Client: What is the target? I have its sequence and that of a starting minibinder.

Target: MKPFRYFAATTAVFGLAFALPAQAHPRLVSSSPVTAANAINVRIITLNFNESILPQMSGLEIIMTGIPGMAGHHPSMKVTGIKVAASADRKSLTARLPRRLSAGTYDVSWHAVGSDTHRVTGKVSFTAR

Starting binder: SEEALNALMTIMEASDYEEMSPEVKKYMAKLYKSLSPEQKKRFDEFAKKVKAEEAAEKAKKNQ

Folding the sequences together gives this model.
């Protein structure tokens, strides 16, 4: 009888006692500008996450929500011409603007997809000068 | 008013006119109508500059 050699990959790694936190949910750890900031000369917006994100499925939009001196409602105004890219370690999204943001109030509406494909959304609000 | 003029300039800098929603375009038209003749001239010169800069920028990207 010949002894069998079967794959000895005994990386007996096991278990998983806890669940799959597997819900690899990205969470915003910090941003630049920070929420509620009064920021000057904003040309770059950075969002930092606790874990890697999938760049092709993650992103952000910048929406101007208020104009200094104007009372009342105005329609939603998307900032155009931004370029969004992920960092090399895929833990950050950076939006580069074609020019400094005009004075006003802004929402950065973001979405991020973690490695387990769950999608999370959030918002950073700040004032530009 | 000067506030309306500043708002028009701010919107024009934030968004390309061609990419603006109909709601934004309608709001801009309302602000523009509220301007004095002098303010309209100032905005028209400003908008011409912005559009020229946008066209130049797009031409670079298409190279």
């Amino acid at each position: 009888m010949k002894p069998f050699r079967y794959f000895a990959a005994t990386t007996a790694v096991f278990g998983l006692a806890f669940a799959l936190p597997a819900q690899a949910h990205p969470r915003l750890v910090s941003s630049s500008p920070v929420t509620a900031a009064n920021a000057i000369n904003v040309r770059i917006i950075t969002l930092n996450f606790n874990e890697s994100i999938l760049p092709q499925m993650s992103g952000l939009e910048i929406i101007m929500t208020g104009i200094p001196g104007m009372a009342g409602h105005h329609p939603s105004m998307k900032v155009t011409g931004i370029k969004v890219a992920a960092s090399a370690d895929r833990k950050s999204l950076t939006a580069r603007l074609p020019r400094r943001l005009s004075a006003g109030t802004y929402d950065v509406s973001w979405h991020a997809v973690g490695s387990d494909t769950h999608r999370v959304t959030g918002k950073v609000s700040f004032t530009a000068r | 008013s000067e506030e309306a003029l500043n708002a028009l300039m701010t919107i024009m800098e934030a968004s390309d006119y061609e990419e603006m929603s109909p709601e934004v375009k309608k709001y801009m038209a309302k602000l523009y109508k509220s301007l004095s003749p002098e303010q309209k001239k100032r905005f028209d010169e400003f908008a011409k500059k912005v559009k020229a800069e946008e066209a130049a920028e797009k031409a670079k990207k298409n190279q």

Consultant: It is CopC, a periplasmic copper homeostasis protein from Sphingomonadales. The site spans strand and loop residues in two stretches, Met64 to Thr80 and Arg99 to Tyr106. All structures and changes in binding here are predictions, not measurements.

Client: What does I11V/E19H do to the starting design?

Consultant: Predicted affinity is lower. The substitutions shorten a first-helix side chain and remove a loop charge, but neither this variant nor the start docks reliably, so contacts cannot say why.

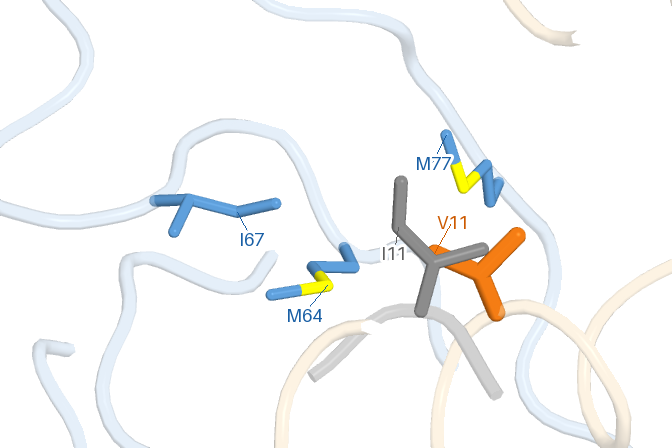
I11V near the target's Met64, Ile67 and Met77, with the old side chain gray, the new one orange and target residues blue. Throughout, dashed lines are the polar contacts of just the one model drawn; a bond that most other predictions lack is treated as absent in the text.

Client: And A14N/S15R?

Consultant: This is a poorer predicted binder than the start. Two small first-helix residues become larger and more polar, and the placement stays uncertain.

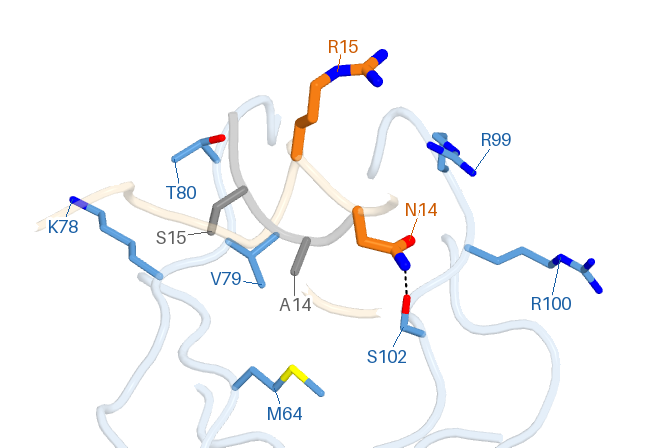
A14N/S15R with the target's Thr80, Arg99 and Ser102.

Client: How about E13N/Y27H?

Consultant: The predicted effect is negative. The first helix loses a charge and the second gets a smaller ring, with no dependable pose to interpret.

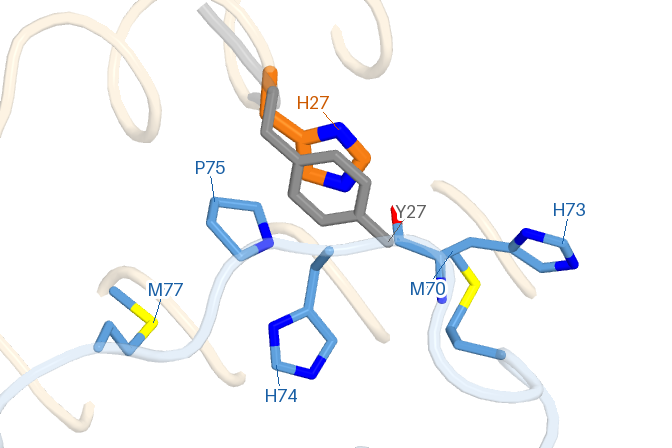
Y27H with the target's Met70, His74 and Pro75.

Client: What about E13Y/Y27R, at the same positions?

Consultant: Predicted affinity again falls. Adding a ring to the first helix and trading one for a positive charge in the second leaves docking unresolved. The start remains the running best.

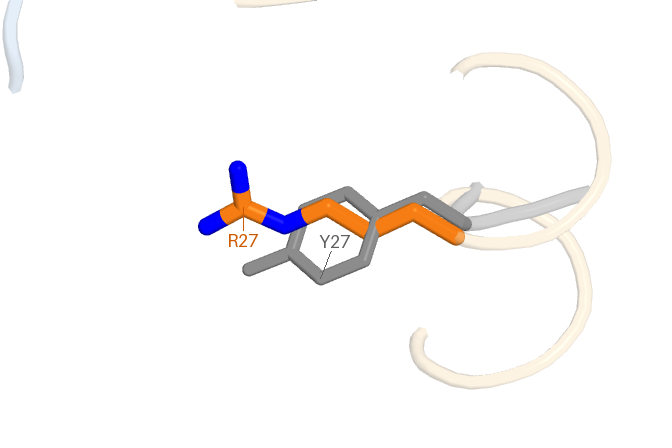
Y27R, with the old binder laid onto the new pose and no target residue close enough to draw.

Client: What happens with T10Y/E18F?

Consultant: It is a far better predicted binder and becomes the running best. A credible pose appears. The binder's Tyr10, in the first helix, lies against the target's Ile67, Pro68, Ser102 and Ala103 and hydrogen-bonds to the Ala103 backbone. In the binder's loop, Phe18 meets the target's Met64, Met77 and Val79. These largely nonpolar patches probably suit rings better than a small threonine and a charged glutamate, though the two contributions cannot be separated.

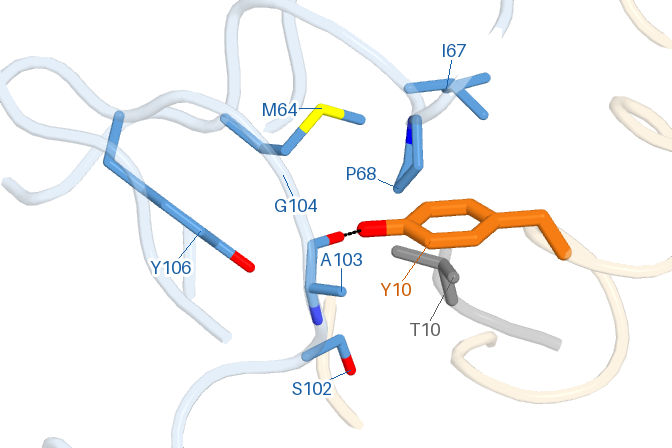
T10Y with the target's Ile67, Pro68, Ser102 and Ala103.

Client: From there, what does Y10H/E23F do?

Consultant: It is predicted to destabilize the complex greatly. Histidine keeps tyrosine's contacts, and position 23, in the second helix, only grazes the target's Pro75 either way. The binder's Tyr17 loses a hydrogen bond to the target's Arg99 backbone, but the contacts hardly explain so large a drop.

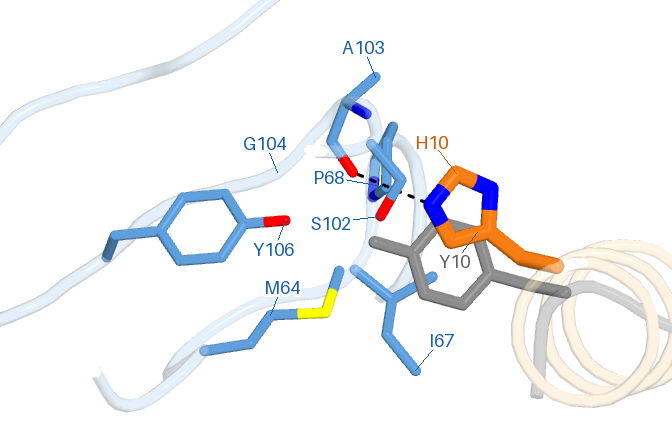
Y10H with the target's Ile67, Pro68 and Ala103.

Client: And Y10F/E23N?

Consultant: Predicted affinity is lower. Lacking the hydroxyl, Phe10 gains the target's Met64 but loses Ala103, hydrogen bond included. Asn23 stays marginal. The binder's Phe18 picks up the target's Tyr106, while its Glu19 stops resting on Lys78. Since histidine keeps the bond and also fares badly, position 10 may need both tyrosine's size and its hydroxyl, though position 23 changes in both rounds.

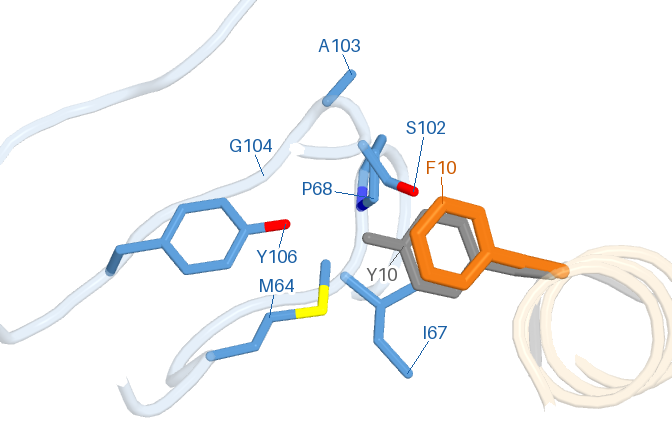
Y10F with the target's Met64, Ile67, Pro68 and Ala103.

Client: What of Y10T/D16R?

Consultant: This is a much poorer predicted binder, and it no longer docks reliably. It removes the Tyr10 ring and reverses the charge of the binder's Asp16, which forms a salt bridge with the target's Arg99 in the running best. Either could matter.

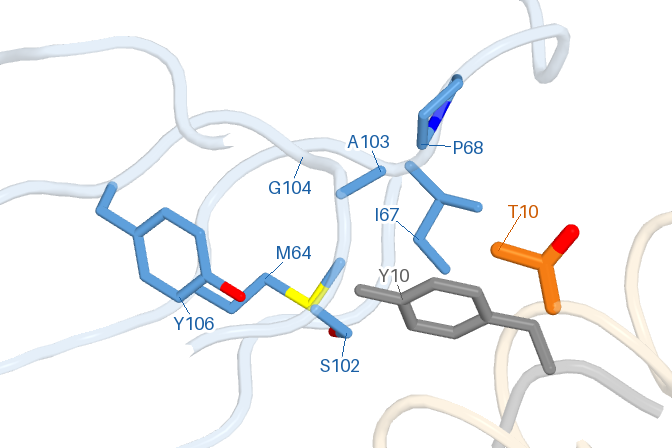
Y10T with the target's Ile67, Pro68, Ser102 and Ala103.

Client: How does A7P/A14N fare?

Consultant: The predicted effect is positive, and both first-helix substitutions are carried forward. Pro7 rests on the target's Met70, as alanine does. Where Ala14 only brushes the target's Arg99 and Ser102, Asn14 hydrogen-bonds to both. An amide reaching these polar partners is a plausible reason, although proline may contribute.

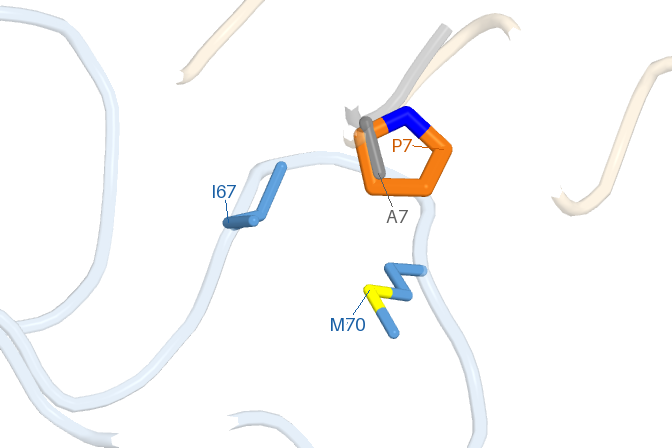
A7P with the target's Ile67 and Met70.

Client: What about Y17Q/Y27F on top of that?

Consultant: It is predicted to stabilize the complex, making it the running best. At the end of the first helix, Gln17 retains tyrosine's backbone bonds to the target's Thr80 and its packing on Arg99 and Leu101. It gives up Val79, Pro98 and the Arg99 backbone bond, but hydrogen-bonds to the Arg100 backbone and to Ser102's backbone and side chain. An amide both donates and accepts, which may suit this loop.

In the second helix, the less polar Phe27 adds the target's Met70 to its contacts with His74 and Pro75. The binder's Pro7 also reaches the target's Ile67, and its Tyr10 takes over from Asn14 in bonding to Ser102. Neither substitution can take sole credit.

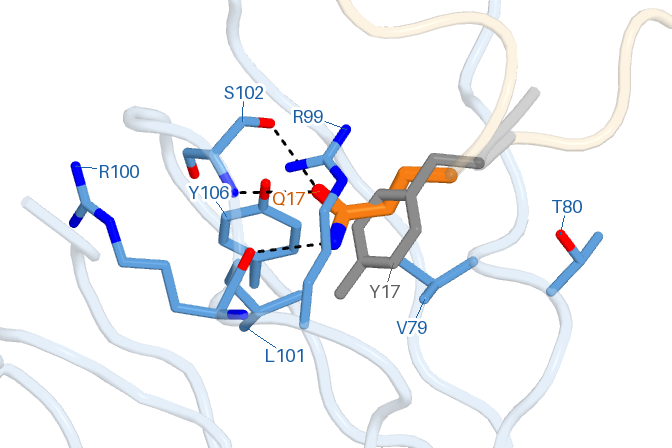
Y17Q with the target's Thr80, Arg99, Arg100, Leu101 and Ser102.

Client: And E23K/A52E?

Consultant: Predicted affinity is about the same, so the running best stands. Position 23 skims the target's Pro75 with either charge, and position 52, in the third helix, has no lasting target contact.

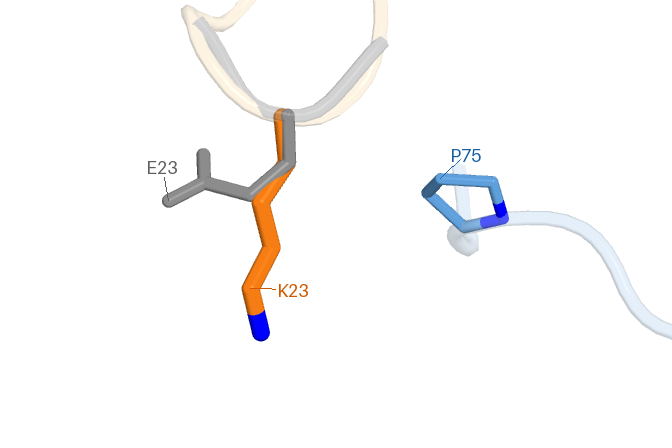
E23K with the target's Pro75.

Client: What does D16R/A56K do?

Consultant: The predicted effect is neutral. Arg16 trades the salt bridge for packing against the target's like-charged Arg99. The binder's Asn14 loses its bond to Arg99, and its Tyr10 loses packing on Ser102. Position 56 stays off the interface. The contacts do not explain why these losses cost so little.

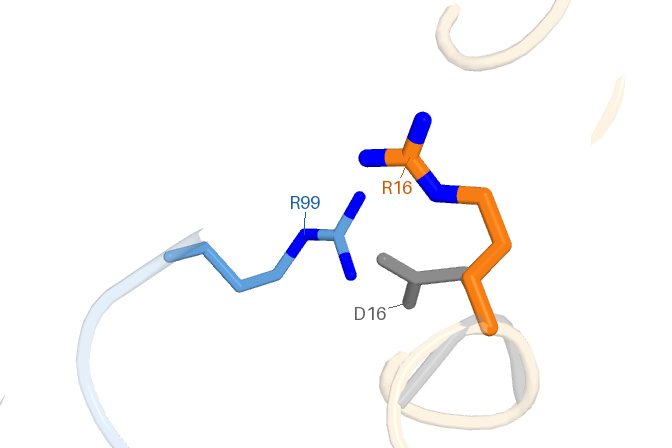
D16R with the target's Arg99.

Client: And D16R/A59K?

Consultant: Predicted binding is essentially unchanged. Arg16 again sits near the target's Arg99, which loses its bond to the binder's Asn14 and its packing with Gln17. Lys59, in the third helix, makes no consistent contact.

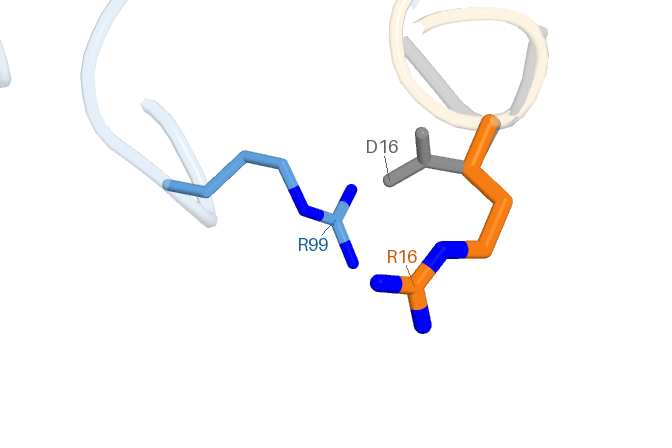
D16R beside the target's Arg99.

Client: What about D16R/K58E?

Consultant: It is neither a better nor a poorer predicted binder. The same contacts with the target's Arg99 disappear, and the charge reversal at position 58 lies off the interface.

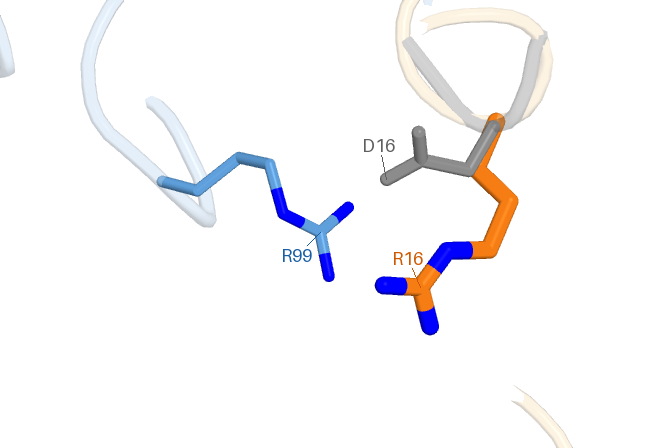
D16R and the target's Arg99.

Client: How does N14A/Q17Y compare?

Consultant: Predicted affinity is lower. Ala14 cannot hydrogen-bond to the target's Arg99. Tyr17 regains Val79, Pro98 and the Arg99 backbone but forfeits the bonds to Arg100 and Ser102, and the binder's Tyr10 loses its Ser102 bond too. With Pro7 and Phe27 still present, this suggests the two amides are useful as a pair, without showing which matters more.

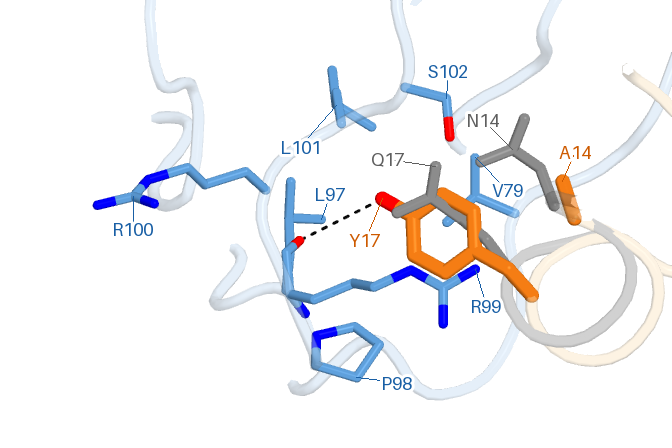
N14A/Q17Y with the target's Val79, Pro98, Arg99, Arg100 and Ser102.

Client: And D16R/A52E?

Consultant: The predicted effect is negligible, leaving the running best in place. Arg16 leans on the target's Arg99, the binder's Asn14 loses its bond there, and Glu52 has no steady partner. The repeated tolerance of D16R suggests that the salt bridge is dispensable, and that the earlier Y10T/D16R drop mainly reflects losing tyrosine.

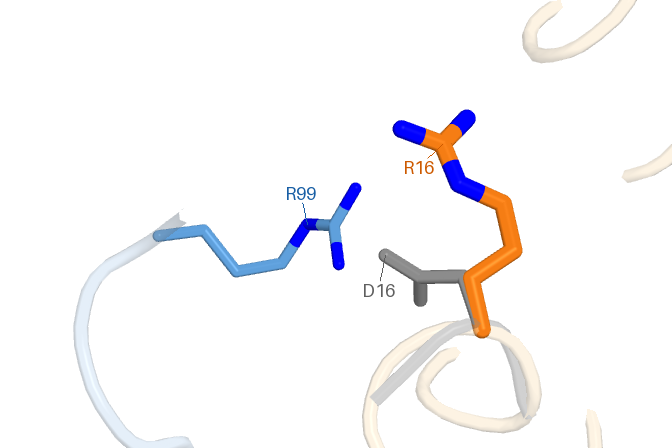
D16R next to the target's Arg99.

Client: What happens with I11T/F18D?

Consultant: It is predicted to destabilize the complex severely, and no reliable pose remains. In the running best, Ile11 touches the target's Ile67 and Met77, while Phe18 covers Met64, Met77, Val79 and Tyr106. Burying a hydroxyl and a carboxylate there would mean shedding water with little in return, a likely reason for the combined loss.

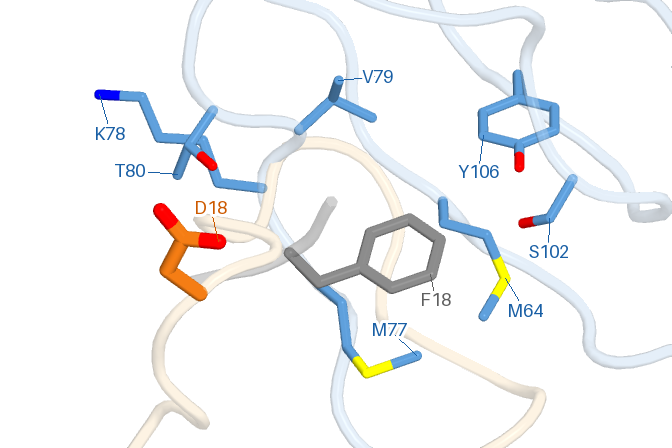
F18D, laid onto the earlier design's pose, with the target's Met64, Met77, Val79 and Tyr106.

Client: What about Q17Y/F18Y?

Consultant: This is a poorer predicted binder. Tyr18 keeps the target's Met64, Met77 and Val79 and hydrogen-bonds to Tyr106 in place of packing on it. Tyr17 lacks glutamine's bonds to Arg100 and Ser102. Both rounds restoring Tyr17 lose ground, which points toward glutamine, though a hydroxyl in the nonpolar patch could also cost something.

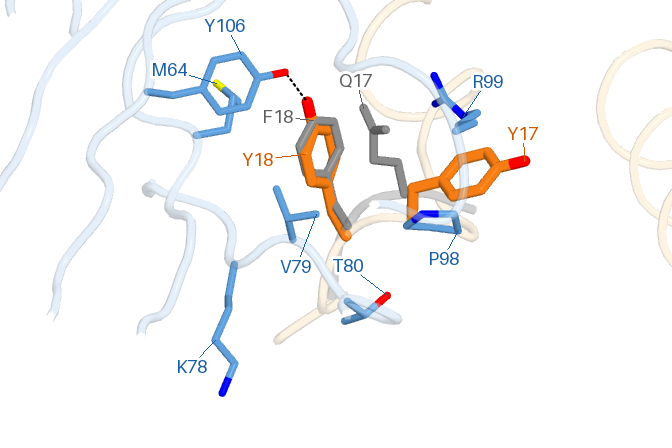
Q17Y/F18Y with the target's Met64, Val79, Thr80, Arg99 and Tyr106.

Client: And E19R/F27Q?

Consultant: Predicted affinity is far lower. Arg19, in the loop, preserves the backbone bond with the target's Lys78 and adds contact with Thr80. Gln27 keeps Pro75 but loses Met70 and His74. The binder's Pro7 also leaves the target's Ile67, and the Ser102 bond passes from Tyr10 back to Asn14. Losing the ring's broad contact is a plausible cause, but a new positive charge near Lys78 may share the blame.

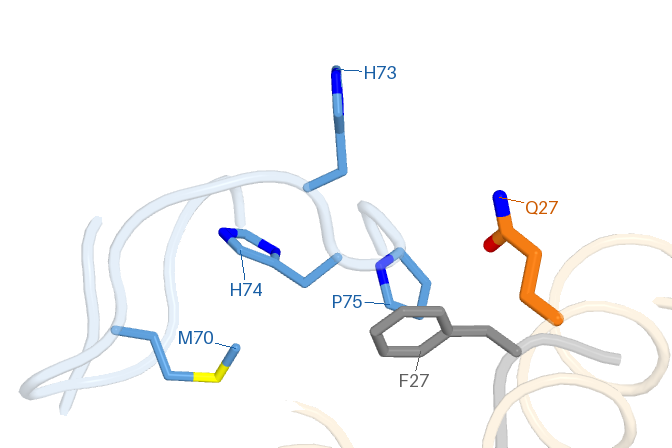
F27Q with the target's Met70, His74 and Pro75.

Client: Which design comes out best overall?

Consultant: The one carrying A7P/T10Y/A14N/Y17Q/E18F/Y27F. It is a far better predicted binder than the start, with a confidently modelled interface.

Its sequence is: SEEALNPLMYIMENSDQFEMSPEVKKFMAKLYKSLSPEQKKRFDEFAKKVKAEEAAEKAKKNQ

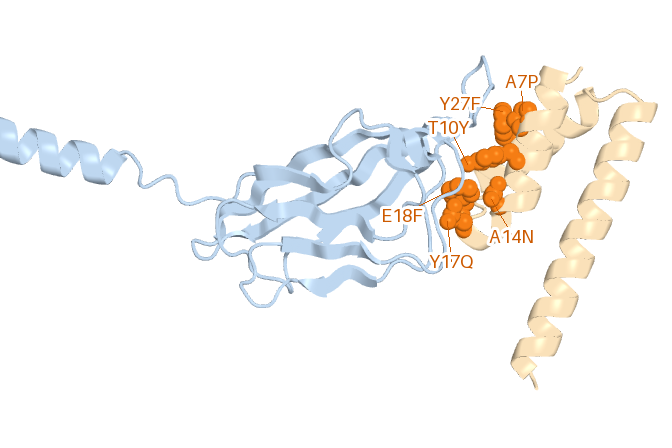
The whole final complex, with the target pale blue, the binder pale orange and side chains that differ from the start as orange spheres.

Client: So what does this target want from a binder?

Consultant: The predictions favor a nonpolar core with hydrogen bonds along its edge. Binder position 10 prefers tyrosine, covering the target's Ile67 and Pro68 while bonding to Ser102 and Ala103. Position 18 suits phenylalanine against Met64, Met77, Val79 and Tyr106, and position 27 suits another against Met70, His74 and Pro75. The binder's Pro7, Ile11 and Val24 extend that nonpolar surface.

At the edge, the predictions favor the binder's Asn14 and Gln17 facing the target's Arg99 to Ser102 loop, while the backbones of positions 17 and 19 pair with the target's Thr80 and Lys78. Charge changes at 16, 23 and the tested third-helix positions appear to matter little. With the caveat that substitutions come in pairs, the predictions argue against replacing Tyr10, restoring tyrosine at 17, or putting strongly polar side chains at 11, 18 and 27.